Scientist: The target is a glutaredoxin domain-containing protein from Floricoccus tropicus: MQQVTIYTKSNCQPCKILKKHLTSKGIEFQELSIFDYIDELKEAGFRSAPVIKIDDEMFTGLDMNKLKTLLH

The starting binder is a nanobody, numbered sequentially along its chain: EVQLVESGGGLVQPGGSLRLSCAASGFTISNYVMAWFRQAPGKEREGVSGIEVGDGDTYYADSVKGRFTISSDNAKNTVYLQMNSLRPEDTAVYYCARLEGWLDIKNPDSEDNYWGKGTLVTVSS

A model of the two together, with the target as the first chain:
Amino acid sequence: MQQVTIYTKSNCQPCKILKKHLTSKGIEFQELSIFDYIDELKEAGFRSAPVIKIDDEMFTGLDMNKLKTLLH
Amino acid sequence: EVQLVESGGGLVQPGGSLRLSCAASGFTISNYVMAWFRQAPGKEREGVSGIEVGDGDTYYADSVKGRFTISSDNAKNTVYLQMNSLRPEDTAVYYCARLEGWLDIKNPDSEDNYWGKGTLVTVSS
């Protein structure tokens, strides 16, 4: 079972698209605010929302092709 | 050259309104997160509001939600902050910024962020 966490912000259209995609595929996820994890996200090379973490790896939440290959 | 020029500051009584403008040059605002920060004497600069101009995504600090509205006019390459129901604690120098990304609104540490010189807002009886 993959552990999926997303890092989002309010009023974020790409975040809504990511959540809709995950929900449509029946994938459970934890949703966290990017603003509560600033240091961790910046150290991983991210500056904006959304970010998705699948197990121990973080990715931009906007790369739908990569998400398709990583989510089972 | 990137330049950000703020205007619209001034003295206003509590409960009043002001509209700040940030005229941008040297780049097109539609590709960036544009933001307003403020700094009161003796305090750290804090992010007040932001807009990702291309898709309209916004951010508001809890202290200003419902009172302040950020907007843009792409034809004028300008960002606005409508400030209503002003309080004495809103007194600060307000800075316009172009941010590298949304995380910089809470902790603006990137050298790729750009700043205006600021406009003073004083809310006092």

Colleague: All the structures and outcomes here are predictions from a model, with none tested by experiment.

Scientist: The first step is W102F. The binder's Trp102, in CDR3, rests against the target's Lys9 and Ser48, and its backbone hydrogen-bonds to Arg47 and Ser48. Does the variant gain or lose affinity?

Colleague: It loses a great deal of predicted affinity, so the starting design remains the running best. No reliable bound arrangement emerges. Phenylalanine can make the same backbone bonds, which suggests that the larger indole ring itself matters.

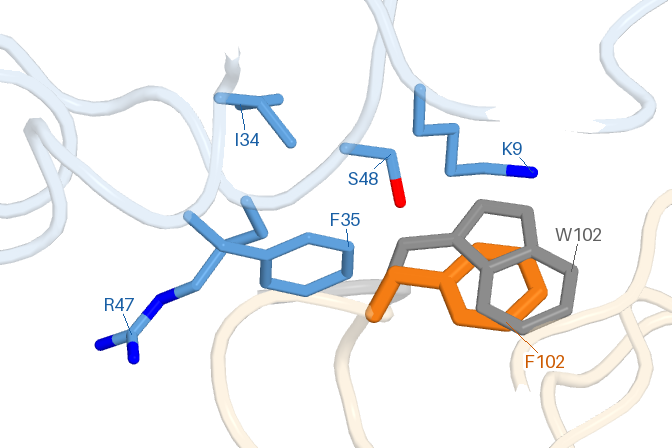
W102F is shown with the old side chain in gray, the new one in orange, and target residues including Lys9, Arg47 and Ser48 in blue. Throughout, dashed lines are the polar contacts of just the one model drawn; a bond that most other predictions lack is treated as absent in the text.

Scientist: Next door, the binder's Leu103 nestles among the target's Ile34, Ile38, Leu41, Lys42 and Arg47, with a backbone hydrogen bond to Arg47. With L103F, would the binder hold on more firmly?

Colleague: No, it is predicted to hold far less firmly, and the model cannot place it with confidence. A rigid aromatic ring may fit this largely hydrophobic hollow poorly.

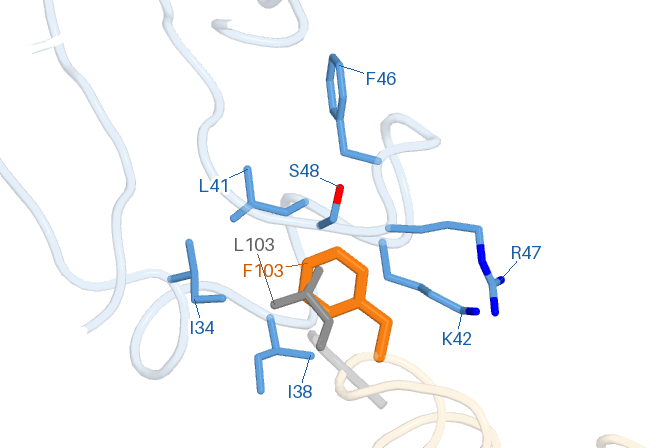
L103F is shown among target residues Ile34, Ile38, Leu41, Lys42 and Arg47.

Scientist: Does L103S, which puts a small polar side chain in that same hollow, improve affinity?

Colleague: No, predicted affinity drops sharply, and the binding mode becomes uncertain. Serine probably leaves bare the nonpolar surface that leucine covers.

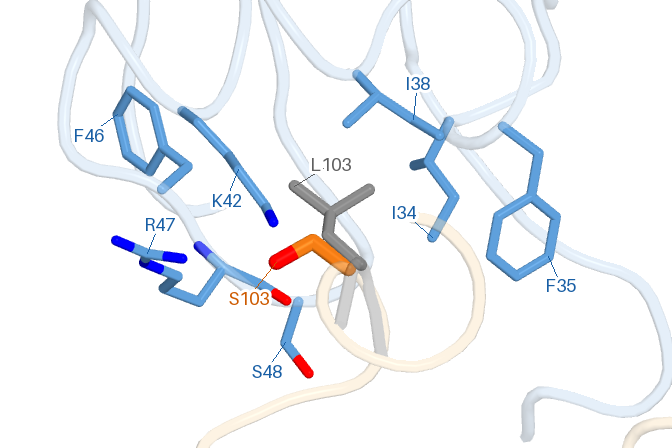
L103S is overlaid on the earlier design's pose, near target residues Ile34, Ile38 and Lys42.

Scientist: N31S/G56S changes the binder's Asn31 in CDR1 and Gly56 in CDR2, neither of which touches the target consistently. Is this a stronger binder or a weaker one?

Colleague: A stronger one in the predictions, and it becomes the running best. Neither serine makes a lasting contact, but the binder's Asp55 now leans on the target's Pro14. CDR2 may settle differently, though the effects of the two substitutions cannot be separated.

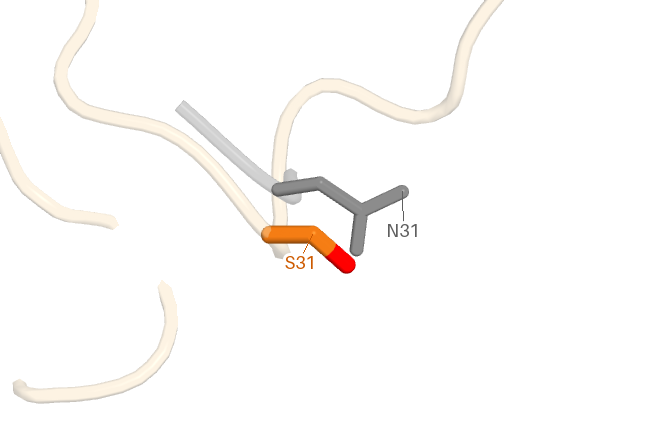
N31S is shown with no target residue close enough to be drawn.

Scientist: In CDR3, Gly101 only grazes the target's Arg47 and Ser48, while Ile105 lies against its Phe35. Does G101D/I105Y help, hurt or make no difference?

Colleague: It hurts predicted binding badly, leaving no well-defined complex. The loop may need glycine's backbone freedom, or tyrosine may be too bulky beside Phe35.

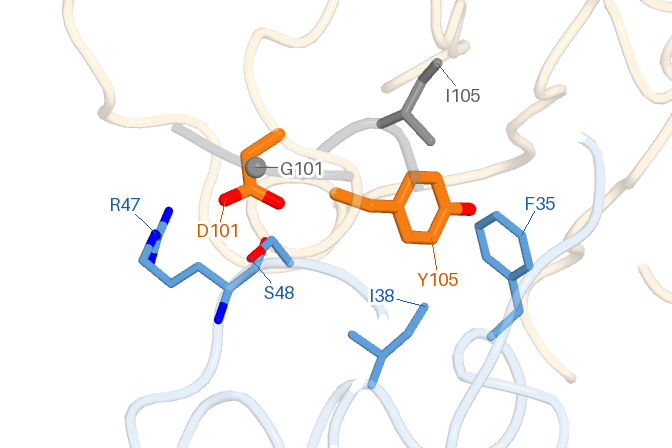
G101D/I105Y is shown with target residues Phe35, Ile38, Arg47 and Ser48.

Scientist: L103F/K106A replaces the leucine in the hollow along with the binder's Lys106, which lies across the target's Phe35 and Ile38. Is affinity gained or lost relative to the running best?

Colleague: Much of the computed affinity is lost, and the binder has no dependable position. L103F is already damaging alone, so this says little about Lys106, except that shortening it brings no rescue.

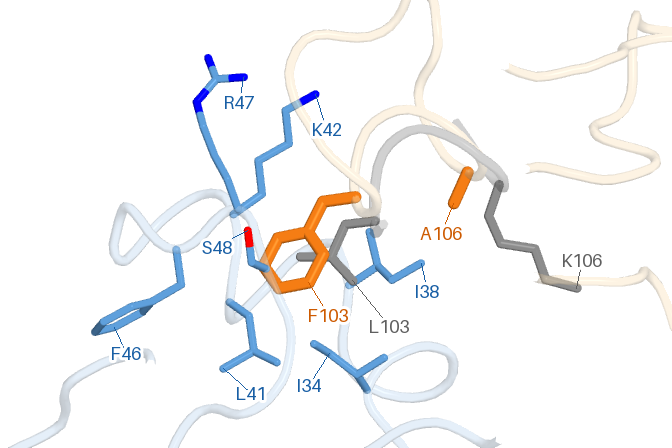
L103F/K106A is shown near target residues Ile34, Ile38, Leu41 and Lys42.

Scientist: L103D/I105T makes two hydrophobic binder residues polar, one in the hollow and one against the target's Phe35. Would the grip be firmer?

Colleague: No, the modelled grip is far looser, with no convincing docked structure. Burying aspartate among nonpolar side chains is probably costly, and threonine offers Phe35 less hydrocarbon surface. Either could contribute.

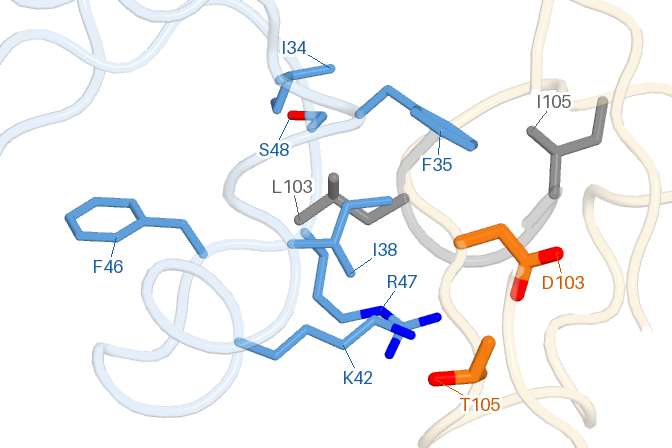
L103D/I105T is shown beside target residues Ile34, Phe35 and Ile38.

Scientist: L103K/D104S changes that leucine and the binder's Asp104, which forms salt bridges with the target's Lys42 and Arg47. Does affinity improve?

Colleague: No, predicted affinity falls steeply, and the new contacts cannot be trusted. The pair adds a positive charge and removes a negative one beside basic target residues, which plausibly compounds the loss of leucine's fit.

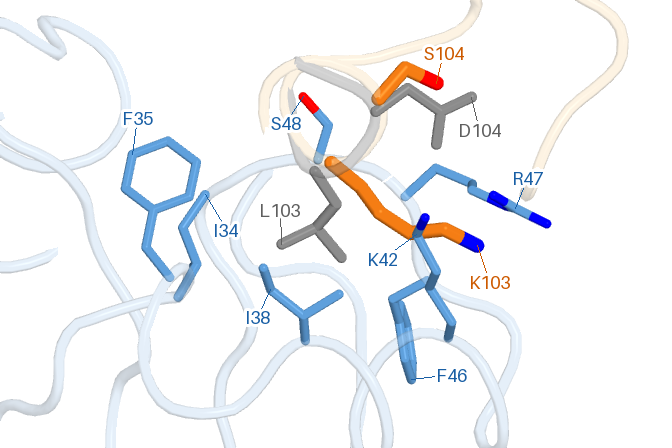
L103K/D104S is laid onto the earlier design's pose, with target residues Ile38, Lys42 and Arg47.

Scientist: The binder's Glu100 lies against the target's Arg47 and forms a salt bridge with it. Does E100L/L103M, which also puts methionine in the hollow, make a stronger or a weaker binder?

Colleague: A much weaker one, the model predicts, with no settled orientation. Methionine is a fairly mild replacement for leucine, but its unbranched shape, the missing salt bridge, or both could be responsible.

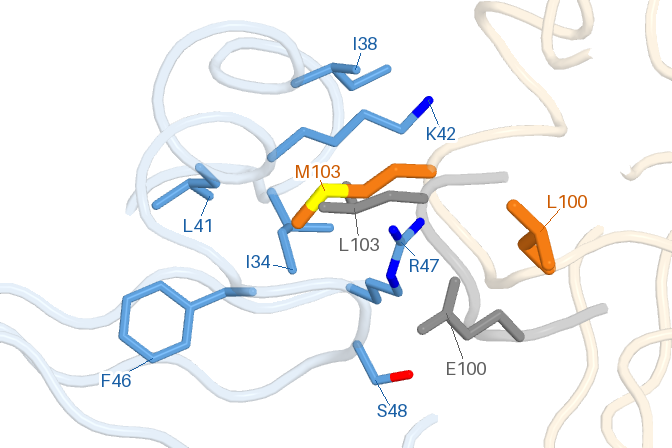
E100L/L103M is shown with target residues Ile34, Ile38, Leu41 and Arg47.

Scientist: In CDR2, Asp57 touches the target's Asn11 and Cys12 and hydrogen-bonds to the backbone of Gln13. How do you rate D57G/L103E, which also replaces the leucine in the hollow: helpful, harmful or neutral?

Colleague: Very harmful to predicted binding, and no clear binding mode remains. Glutamate likely suits the hollow poorly, while glycine strips away a contacting side chain. Their shares of the loss are unknown.

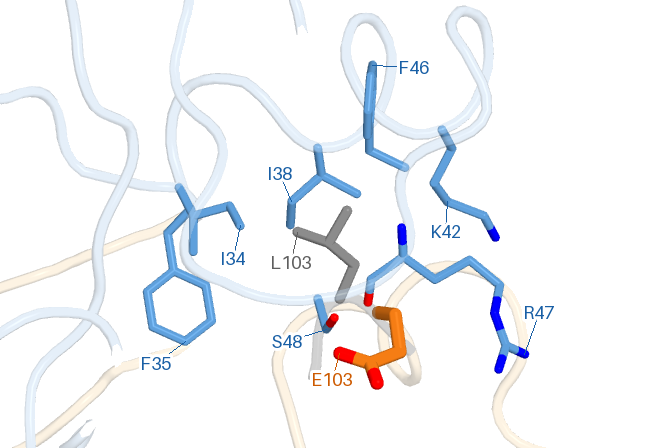
L103E is shown among target residues Ile34, Phe35, Ile38 and Lys42.

Scientist: Y59L/E100W alters the binder's Tyr59, which rests on the target's Phe35, and Glu100, the partner of the target's Arg47. Does it gain or lose affinity?

Colleague: It loses heavily in the predictions, and its placement is doubtful. Giving up an aromatic contact and a charge pair together may be the cause, as may tryptophan's bulk.

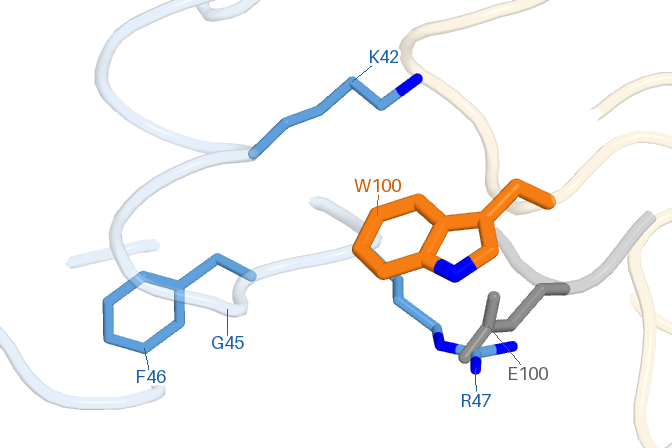
E100W is shown near target residues Lys42, Gly45, Phe46 and Arg47.

Scientist: The binder's Asp55, in CDR2, sits against the target's Pro14. With D55L, would the binder hold on more firmly?

Colleague: Yes, it is predicted to hold more firmly, and D55L joins N31S/G56S in the running best. Leu55 touches the same proline. A nonpolar side chain is probably a better partner than a carboxylate for that hydrocarbon ring.

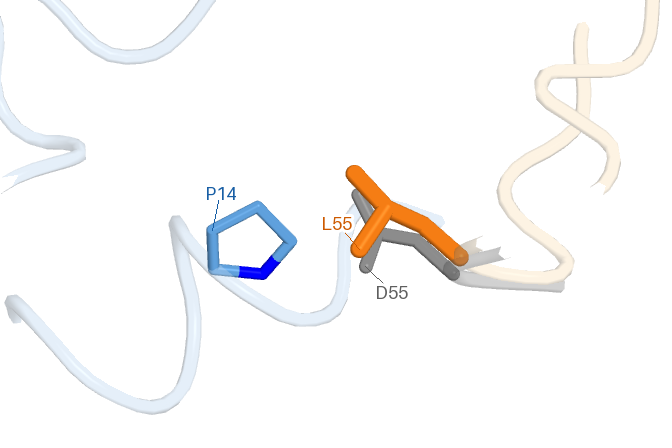
D55L is shown next to the target's Pro14.

Scientist: L103Y returns to the binder's leucine among the target's Ile34, Ile38 and Leu41. Does it improve affinity?

Colleague: No, computed affinity drops a long way, with no credible bound structure. As with phenylalanine, the likely difficulty is fitting a broad, flat ring where a branched aliphatic chain sits.

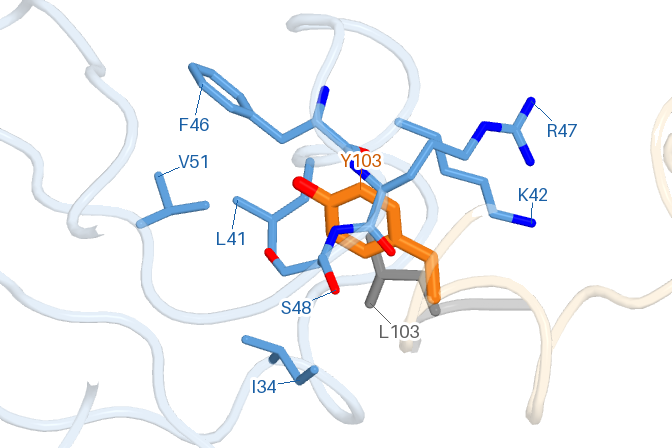
L103Y is superimposed on the earlier design's pose, with target residues Ile34, Leu41, Phe46 and Val51.

Scientist: Next is D57Q/N107S. The binder's Asp57 contacts the target's Asn11, Cys12 and Gln13, and Asn107 in CDR3 hydrogen-bonds through its backbone to the target's Lys42. Stronger or weaker than the running best?

Colleague: Far stronger, as modelled, and both substitutions are carried forward. Gln57 still touches Cys12 and now hydrogen-bonds to the target's Lys9 and the backbone of Ala49. Ser107 keeps the backbone bond to Lys42, adds a side-chain bond to it, and meets the target's Ile38.

Nearby, the binder's Ser56 settles against Gln13 with a bond between their backbones, while Leu55 leaves Pro14 and the binder's Thr58 gives up its side-chain bond to Asn11. Glutamine's longer reach and serine's compact hydroxyl may both help, but neither is tried alone.

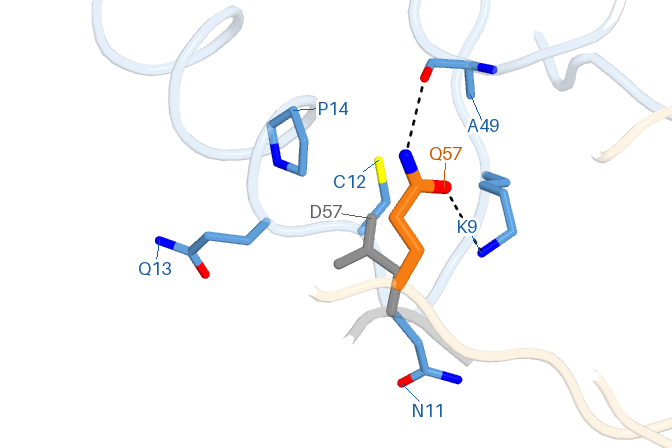
D57Q is shown with target residues Lys9, Asn11, Cys12, Gln13 and Ala49.

Scientist: Q57W replaces that glutamine, which touches the target's Lys9, Cys12 and Ala49. Does it help, hurt or leave things level?

Colleague: It hurts predicted binding severely, and the model no longer settles on a complex. Tryptophan cannot both donate and accept hydrogen bonds as the amide does, and it may be too large for a site that accommodates aspartate or glutamine.

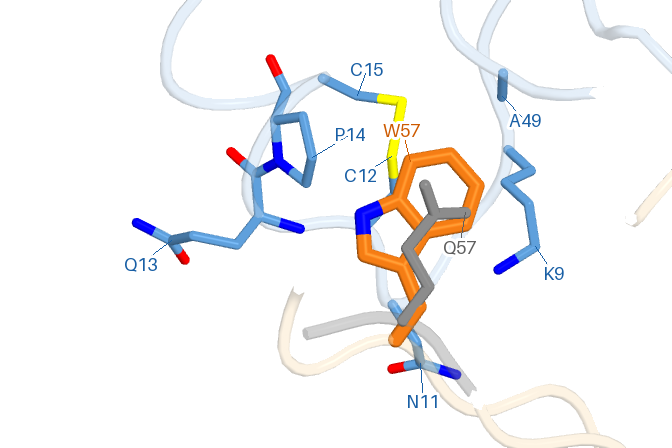
Q57W is laid onto the earlier design's pose, near target residues Lys9, Cys12, Pro14 and Ala49.

Scientist: E100D/W102Y shortens the binder's acid that pairs with the target's Arg47 and swaps the ring lying against its Lys9 and Ser48. Is affinity gained or lost?

Colleague: Predicted affinity is lost by a wide margin, and the interface is left unresolved. Both substitutions look conservative, but aspartate may fall short of Arg47, and tyrosine, like phenylalanine, may be a poor stand-in for the indole.

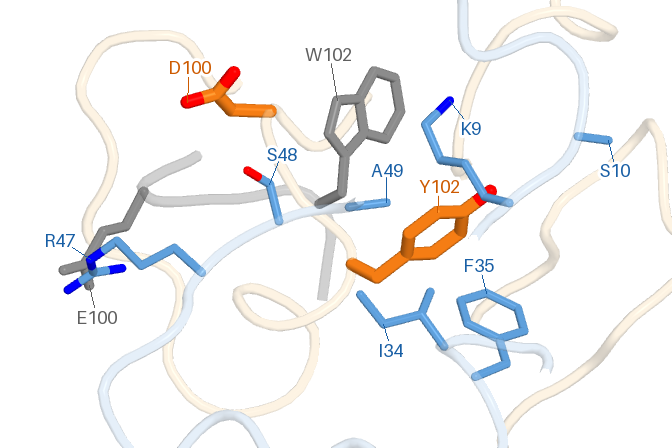
E100D/W102Y is shown with target residues Lys9, Phe35, Arg47 and Ser48.

Scientist: The binder's Asp109 forms salt bridges with the target's Lys42 and Arg47, while Leu103 fills the hollow and bonds to the Arg47 backbone. Would L103P/D109Y hold the target more firmly?

Colleague: No, it is expected to hold far less firmly, with no trustworthy docking. Proline restricts the backbone and has no amide hydrogen to donate, while tyrosine removes a negative charge. Either might unseat CDR3.

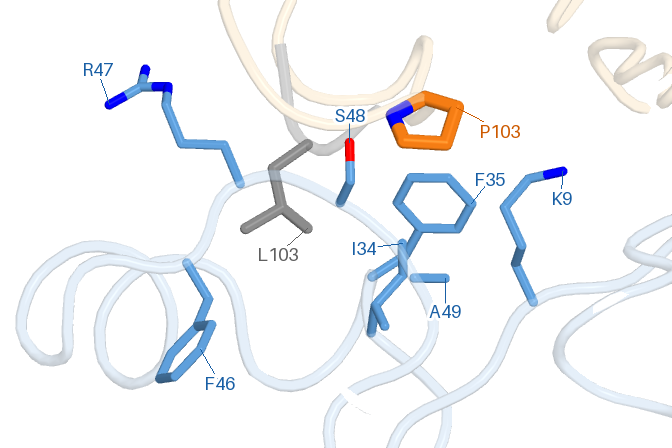
L103P is overlaid on the earlier design's pose, with target residues Ile34, Phe46, Arg47 and Ser48.

Scientist: The backbone of the binder's Thr58 hydrogen-bonds to the target's Lys9 and Asn11, and Trp102 lies against Lys9 and Ser48. Does T58N/W102Q improve affinity?

Colleague: No, modelled affinity plunges, and the binder's position is unclear. Losing the indole's broad surface would fit the W102F result, although a contribution from Asn58 cannot be excluded.

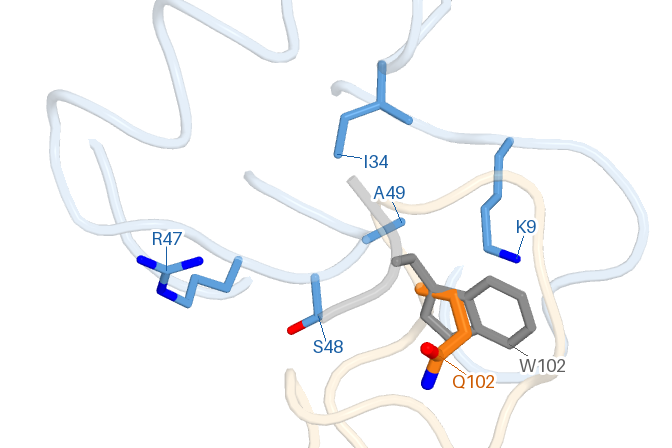
W102Q is shown beside target residues Lys9, Ile34, Arg47 and Ser48.

Scientist: S56H/W102Y changes that same tryptophan and the binder's Ser56, which rests on the target's Gln13 and bonds to its backbone. Is this a stronger binder or a weaker one?

Colleague: A far weaker one in the predictions, again without a reliable complex. Tyrosine's smaller ring is a plausible cause, but histidine could also disturb CDR2.

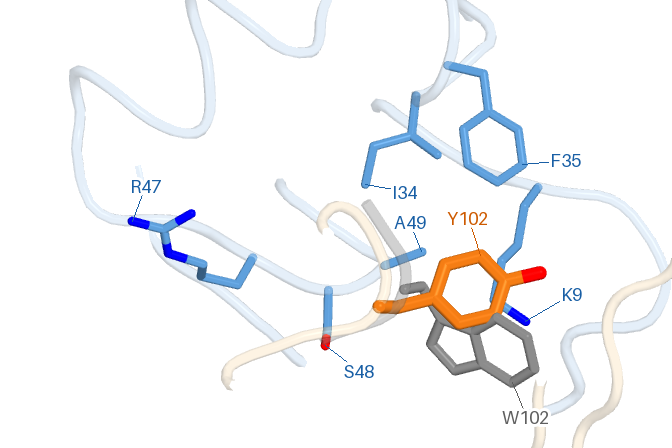
W102Y is shown near target residues Lys9, Arg47, Ser48 and Ala49.

Scientist: Which design is best overall?

Colleague: The one carrying N31S/D55L/G56S/D57Q/N107S. It is predicted to bind far better than the starting design, and its interface is modelled with confidence. Its sequence is: EVQLVESGGGLVQPGGSLRLSCAASGFTISSYVMAWFRQAPGKEREGVSGIEVGLSQTYYADSVKGRFTISSDNAKNTVYLQMNSLRPEDTAVYYCARLEGWLDIKSPDSEDNYWGKGTLVTVSS

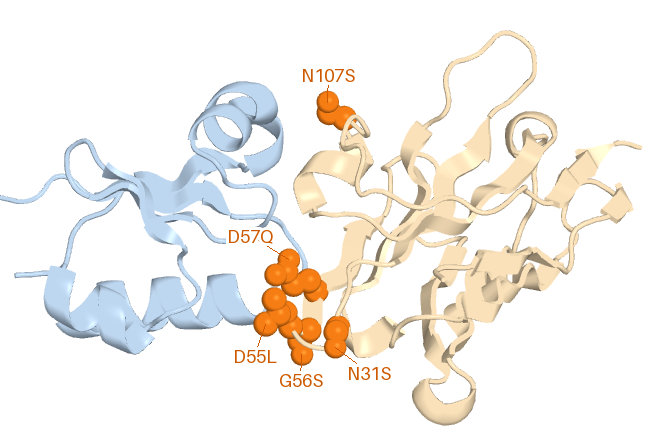
The whole final complex is shown with the target in pale blue, the binder in pale orange, and side chains that differ from the start as orange spheres.

Scientist: What does this target want from a binder?

Colleague: The predictions favor a CDR3 built around Trp102 and Leu103, both bonded to the backbone of the target's Arg47. The indole lies against the target's Lys9 and Ser48, and the branched leucine fits among its Ile34, Ile38 and Leu41. Around them, the favored design keeps the acidic Glu100, Asp104 and Asp109 facing the target's basic patch of Arg47 and Lys42, while Tyr59, Ile105 and Lys106 cover its Phe35. These supporting positions change only in paired substitutions, so their individual importance is less certain.

The predicted gains come from steps that leave this core alone, and each involves CDR2. They favor serine at binder position 56, a hydrogen-bonding glutamine at 57, and a small hydroxyl side chain at 107 in CDR3, though each arrives with another substitution. Leucine at 55 helps on its own, but its contact with the target's Pro14 is absent from the final model.

The predictions argue against aromatic rings or serine at 103, a smaller ring at 102, and tryptophan at 57. On the weaker evidence of paired substitutions, they also discourage a charge or proline at 103, and removing the acids that face Lys42 and Arg47.